# A Minibinder for the Phosphatidylglycerol/Phosphatidylinositol Transfer Protein of Rhizopus

The target is the phosphatidylglycerol/phosphatidylinositol transfer protein from Rhizopus.

Target sequence: MQLKSLLASAFCFVAFLLTVEGRMTFWSSRYFNALGESNVEYLDCGVGDEPFQLESIKVLPEYVKPGENVTVIVKGIATEKIEDGAYADVTVKVGLVKLLHKQFDICEELKNNRDNVNIQCPIEKGPIEIKATAALPKEIPRAKFVVAARAFTENNDDLACVNLSVDFRPKRPKLRSIWSNN

Starting binder sequence, the first reference: DNMVQLLEGIKQAAIKYLTRVLEETKRTKREPSPKEKKIIEYSEIIISIVEILLERLNTPGEIMIVIYKMLLMMLAKMREALNELAEEKAKNQ

All the structures and binding outcomes described here were computed by models; none was measured in a laboratory.

## Helix 3 over Glu139 and Pro141

The first mutant carried I67L, in helix 3 of the binder. I67L — predicted call: better. Ile67 had packed against Glu139 and Pro141 of the target, and Leu67 packed against the same two residues. The two side chains are equally greasy and equal in size, differing only in where they branch, so the listed contacts do not explain the gain. I67L was carried forward into the reference.

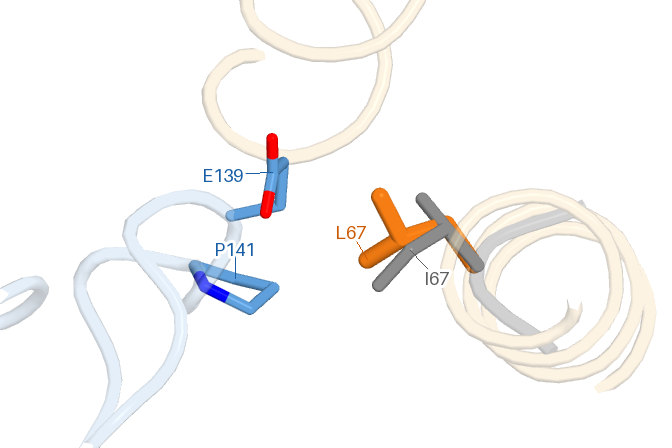
Close-up of I67L, with the old side chain in gray, the new one in orange and target residues Glu139 and Pro141 in blue. The close-ups each come from a single predicted structure, whose polar contacts are dashed; the text counts only contacts that most of the models share.

## Helix 2 beside Arg142

The next mutant carried S48R, in helix 2. With the reference as the point of comparison, its predicted binding outcome was a large loss. Ser48 had packed against target residues Pro141 and Arg142, and its side chain had hydrogen-bonded to the backbone of Arg142. For Arg48 the model gave no reliable placement, so its new contacts cannot be read. A likely reason for the loss is that a long, positively charged side chain suits a site beside the target's own arginine poorly. The reference kept Ser48.

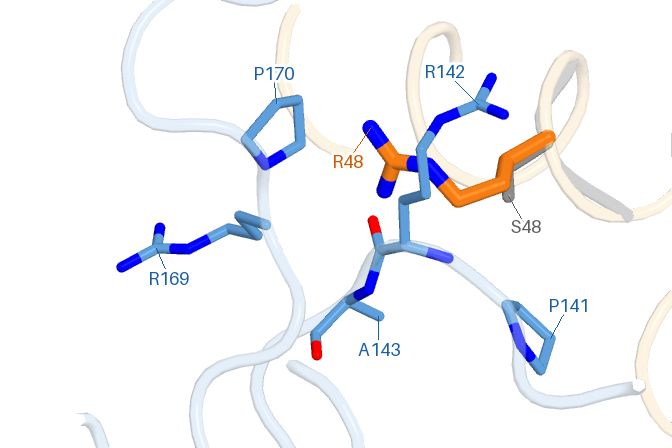
Close-up of S48R, laid onto the earlier design's pose, with target residues Pro141, Arg142, Ala143, Arg169 and Pro170.

L22W + I45E came next, one edit in helix 1 and one in helix 2. The predicted effect on target engagement was a large reduction relative to the reference. Leu22 had packed on target residues Arg176 and Trp179, while Ile45 had packed on Val94 and Ala143. Neither new side chain could be placed with confidence. I45E put a negative charge where a greasy side chain had met two small nonpolar residues, which may have contributed; the share owed to L22W is unknown. Both edits were dropped.

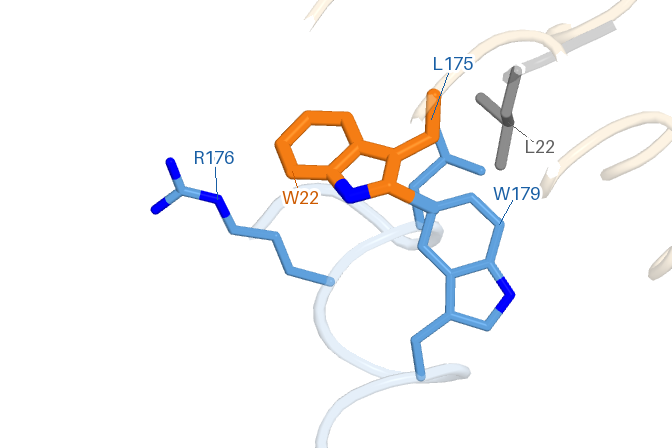
Close-up of L22W, with target residues Leu175, Arg176 and Trp179.

The following mutant combined Y17E + K35A + I45V + M73L, spread over all three helices. Introducing these edits into the binder was predicted to raise its affinity for the target. Positions 17 and 35 had no steady contact with the target before or after. Val45 kept the packing on target Ala143 but lost that on Val94, and Leu73 stayed on Leu99 as Met73 had. Elsewhere, the side chain of the binder's Tyr42 gained a hydrogen bond to the backbone of target Leu96. That new bond may have helped, but the four edits were not separated, so none can be credited. All four joined I67L in the reference.

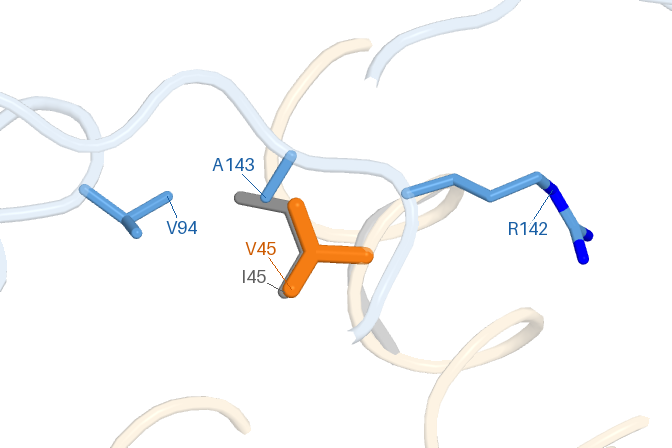
Close-up of I45V, with the old binder laid onto the new pose and target residues Val94, Arg142 and Ala143.

## From the Target's N-Terminus to Arg176

E55D + E62K + L67I + M70T changed one residue late in helix 2 and three in helix 3. E55D + E62K + L67I + M70T — predicted call: much worse. Glu55 had made no steady contact, and Glu62 had only grazed target residues Leu3, Ser5 and Leu6. Leu67 had packed on Glu139 and Pro141, and Met70 on Leu99, Pro141 and Phe145. The model could not settle where the new side chains went. M70T replaced a long nonpolar side chain with a short polar one at a greasy site, a plausible contributor, though the loss belongs to the group. The reference was unchanged.

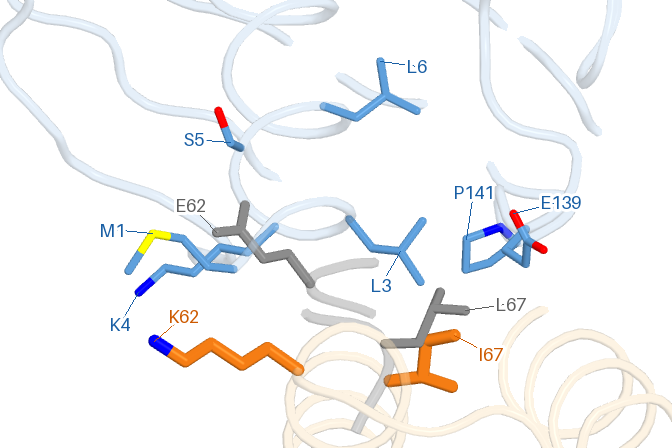
Close-up of E62K and L67I, with target residues Met1, Leu3, Lys4, Ser5, Leu6, Glu139 and Pro141.

E44T was tested alone, in helix 2. Set against the reference, its predicted binding outcome was a loss. Glu44 had packed on target Arg176 and formed a salt bridge with it; Thr44 had no steady contact with the target. The likely reason is charge: threonine has none to offer the arginine. Glu44 stayed.

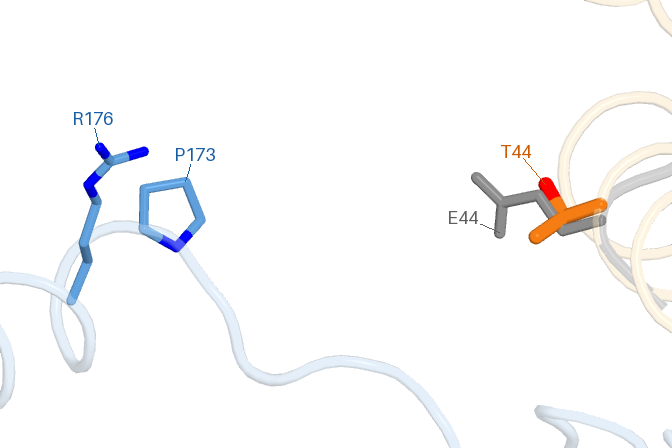
Close-up of E44T, with target residues Pro173 and Arg176.

E41T + E62R paired an edit in helix 2 with one in helix 3. The predicted effect on target engagement was a reduction relative to the reference. The side chain of Glu41 had hydrogen-bonded to the backbone of target Gly95, whereas Thr41 only brushed Val94. Arg62 touched Leu3 lightly, with less reach than Glu62. Leu73 gained packing on target Val97, but three other contacts vanished: Tyr42's hydrogen bond to Leu96, Val45's packing on Ala143 and Glu51's salt bridge with Arg142. Those combined losses probably outweighed the gain, but the two edits cannot be told apart. Neither was kept.

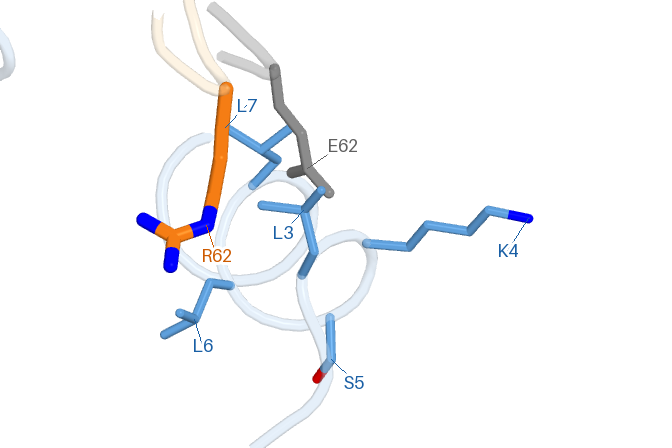
Close-up of E62R, with target residues Leu3, Lys4, Ser5, Leu6 and Leu7.

## Glu139 and the Nonpolar Surface

R56N changed a single residue in helix 2. Introducing it into the binder was predicted to leave affinity for the target about the same. Arg56 had packed on target Glu139 and formed a salt bridge with it; Asn56 barely reached that residue. Meanwhile Glu44 gained packing on target Pro173, Met64 on Glu139 and Met74 on Val94. These small gains may have offset the lost charge pairing. With no improvement, Arg56 remained in the reference.

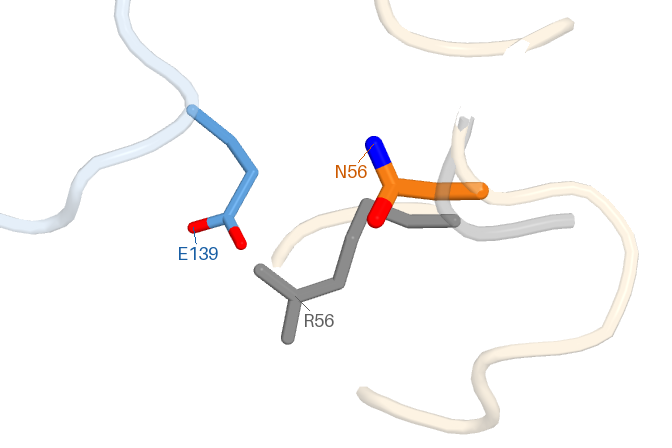
Close-up of R56N, with target residue Glu139.

Y42V + E44Q + E62W + M70H altered two positions in helix 2 and two in helix 3. Y42V + E44Q + E62W + M70H — predicted call: much worse. Tyr42 had packed on target Val97 and hydrogen-bonded to the backbone of Leu96, and Glu44 had held its salt bridge with Arg176. Glu62 had made slight contact near Leu3, and Met70 had packed on Leu99, Pro141 and Phe145. None of the replacements had a dependable modelled position. E44Q removed a charge that faced an arginine, which probably hurt, but the edits fell together. The reference stood.

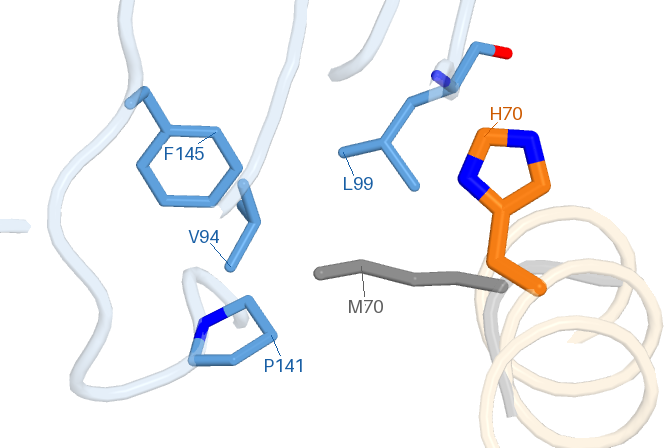
Close-up of M70H, laid onto the earlier design's pose, with target residues Val94, Leu99, Pro141 and Phe145.

R30W + I52V + R56S + I63A touched a loop, helix 2 and helix 3. Against the reference, the predicted binding outcome was a large loss. Arg30 had only grazed target Trp179, and Trp30 had no steady contact. Val52 kept Glu139 but lost Pro141, Ser56 lost the salt bridge with Glu139, and Ala63 still packed there. The binder also shifted on the target: Tyr42's hydrogen bond and Ser48's packing on Pro141 disappeared, Val45 exchanged Ala143 for Val94, and Leu73 gained Val97. Shortening two nonpolar side chains at once may have loosened the fit. No edit was retained.

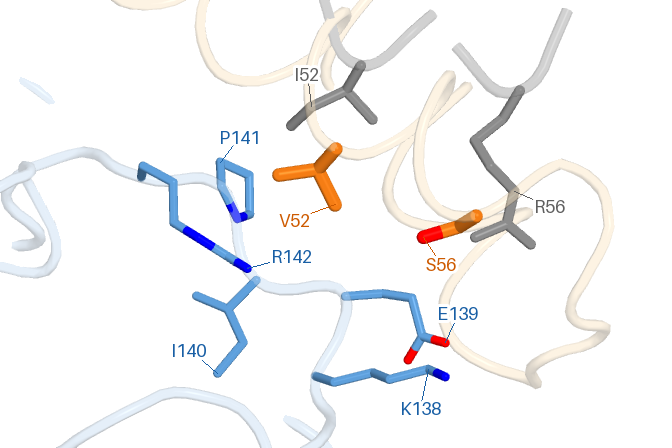
Close-up of I52V and R56S, with target residues Lys138, Glu139, Ile140, Pro141 and Arg142.

L18Q + E41A + E62V + M70R spanned the three helices. The predicted effect on target engagement was a large reduction relative to the reference. Leu18 had packed on target Leu175, Glu41 had hydrogen-bonded to the backbone of Gly95, Glu62 had made marginal contact, and Met70 had covered Leu99, Pro141 and Phe145. The new arrangement was too uncertain to interpret. L18Q and M70R both brought polarity to nonpolar contacts, a likely but unseparated cause. The reference did not change.

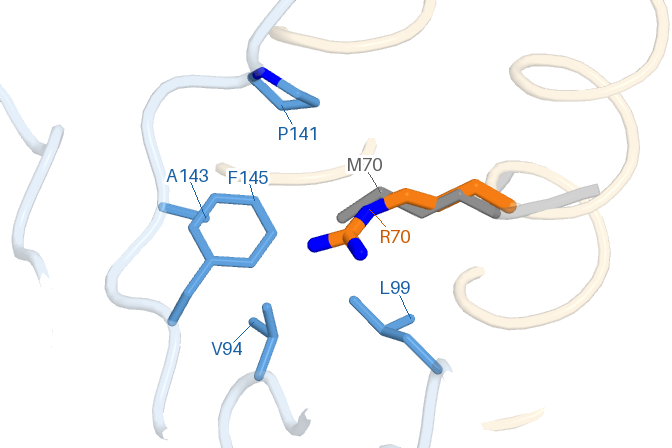
Close-up of M70R, laid onto the earlier design's pose, with target residues Val94, Leu99, Pro141, Ala143 and Phe145.

## Helix 2 along Gly95 to Val97

L22I + E41L + E51D + E62S again joined edits from all three helices. Introducing them into the binder was predicted to lower its affinity for the target. Ile22 lost Leu22's packing on Arg176 and Trp179, Leu41 only skimmed Gly95, and Asp51 lost the salt bridge with target Arg142. Ser62 did pack on Leu6, and Leu73 gained Val97, but Tyr42's hydrogen bond and Ser48's packing on Pro141 were gone. Aspartate is shorter than glutamate, which may explain the broken salt bridge. The set was discarded.

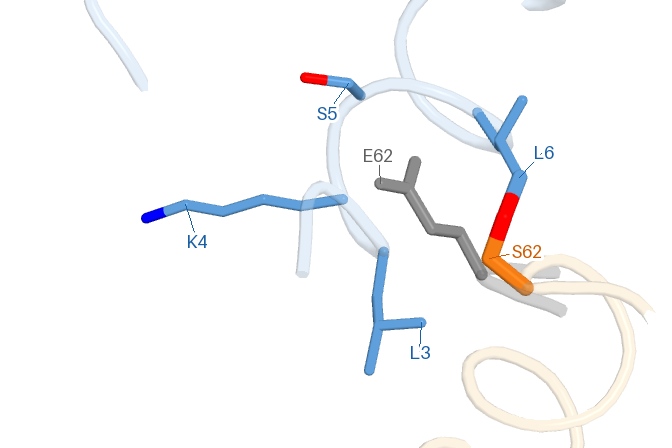
Close-up of E62S, with target residues Leu3, Lys4, Ser5 and Leu6.

Y42V was then tested alone. Y42V — predicted call: worse. Tyr42's packing on target Val97 and its hydrogen bond to the backbone of Leu96 both disappeared, and Val42 made no steady contact. Met70 gained Val94, while Leu73 exchanged Leu99 for Val97. Valine is smaller and has no side-chain hydroxyl, so it probably could not replace what tyrosine supplied. Tyr42 was kept.

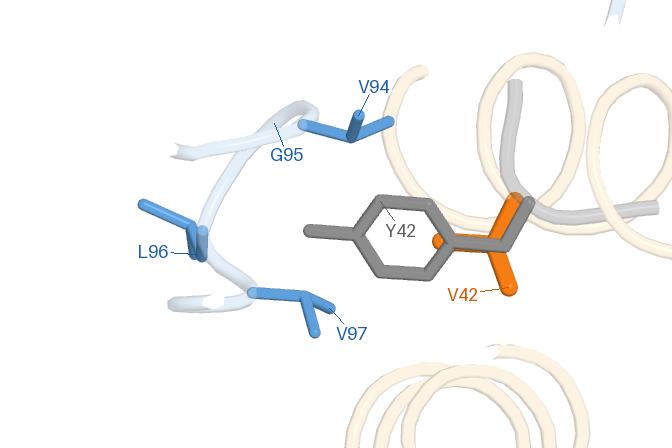
Close-up of Y42V, with target residues Val94, Gly95, Leu96 and Val97.

## Glu139, Leu3 and Leu96

R56H returned to helix 2. Compared with the reference, its predicted binding outcome was a wash. His56 barely met target Glu139, and the salt bridge was lost, while Met74 gained packing on Val94. As with asparagine here, the result suggests that the charge pairing adds little overall. The reference retained Arg56.

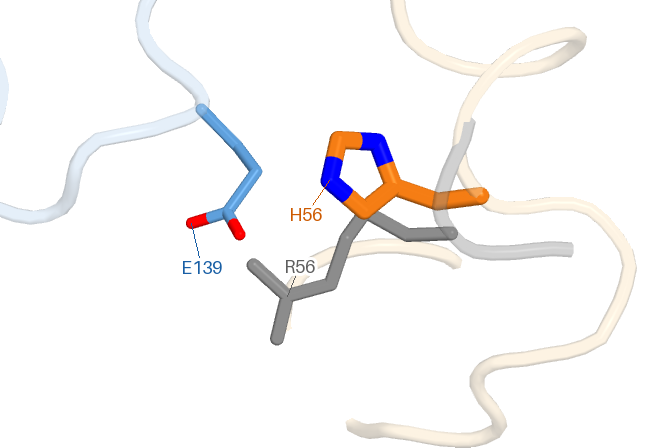
Close-up of R56H, with target residue Glu139.

L18I + K26R + R56Q + E62Y followed. The predicted effect on target engagement was a reduction relative to the reference. Ile18 still packed on Leu175 and Arg26 on Asn182, as their predecessors had. Gln56 lost the salt bridge with Glu139, and Tyr62 gained packing on target residues Gln2 and Leu3. Glu51's salt bridge with Arg142 was also lost, a possible reason for the decline, though the edits were not isolated. None was carried forward.

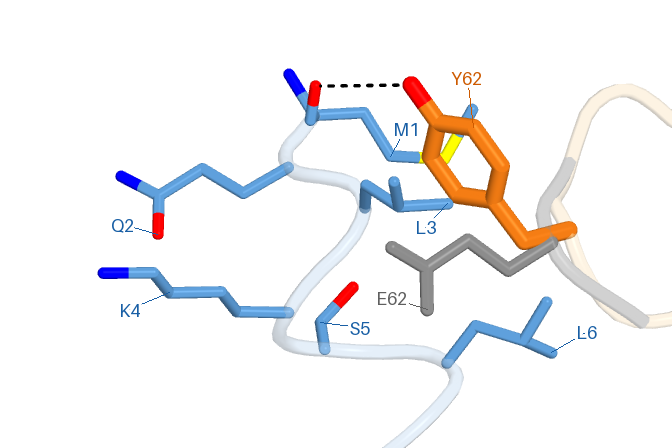
Close-up of E62Y, with target residues Met1, Gln2, Leu3, Lys4, Ser5 and Leu6.

K38R + L72G combined an edit in helix 2 with one in helix 3. Introducing the pair into the binder was predicted to raise its affinity for the target. Lys38 had only grazed target Leu96, whereas Arg38 packed on it. Position 72 had no steady contact before or after, and Met74 gained Val94. Arginine keeps the positive charge and is larger, which may have helped it cover Leu96, but the pair was not separated. Both edits entered the reference.

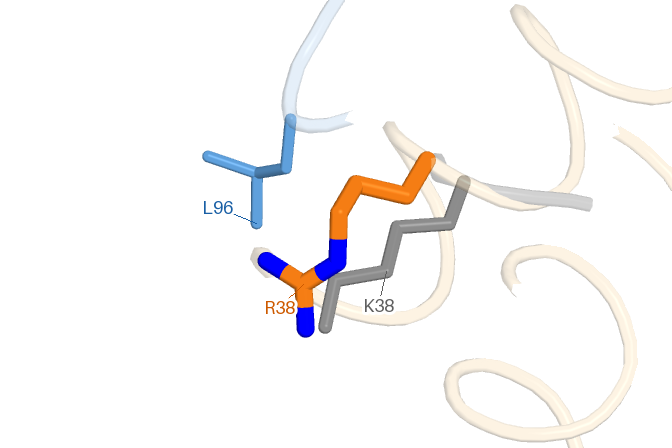
Close-up of K38R, with target residue Leu96.

## The Final Design

The last reference was the best design overall, predicted to bind far better than the start. It carried I67L, Y17E + K35A + I45V + M73L and K38R + L72G.

Final binder sequence: DNMVQLLEGIKQAAIKELTRVLEETKRTKREPSPAEKRIIEYSEVIISIVEILLERLNTPGEIMIVLYKMLGLMLAKMREALNELAEEKAKNQ

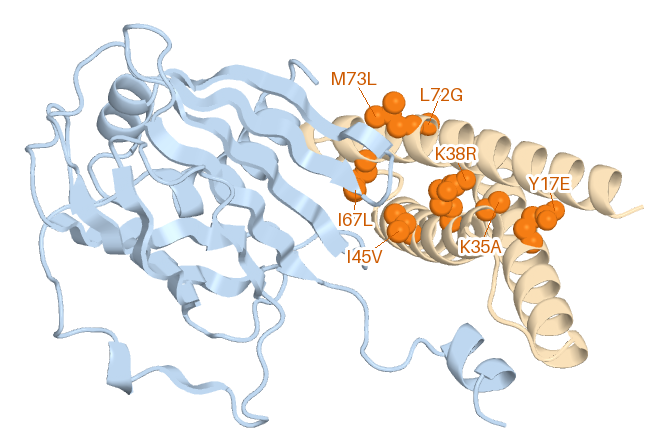
The whole final complex, with the target in pale blue, the binder in pale orange and the side chains that differ from the start as orange spheres.

## What This Target Wants from a Binder

The clearest lessons come from edits tested alone. The predictions favor glutamate at 44, facing target Arg176; tyrosine at 42, reaching Leu96 and Val97; and small, polar serine at 48, beside Arg142. They advise against a bulky positive charge at 48. Leucine was preferred to isoleucine at 67, for reasons the contacts do not show. Position 56 is tolerant: asparagine and histidine did about as well as arginine, despite losing the salt bridge with Glu139.

Other lessons are tentative because edits came together. Nonpolar side chains appear to suit positions 18, 22 and 70, which meet Leu175, Arg176 with Trp179, and the Leu99, Pro141 and Phe145 patch. Valine at 45 and arginine at 38 appeared in improved combinations. Glutamate looks worth keeping at 41 and 51, where it reaches Gly95 and Arg142. Position 62 remains unresolved: every replacement there came in a losing group, even when it gained contacts.

Overall, the predictions favor nonpolar side chains over the target's greasy patches, acids facing its arginines, and caution about placing polar or charged groups where nonpolar packing already exists.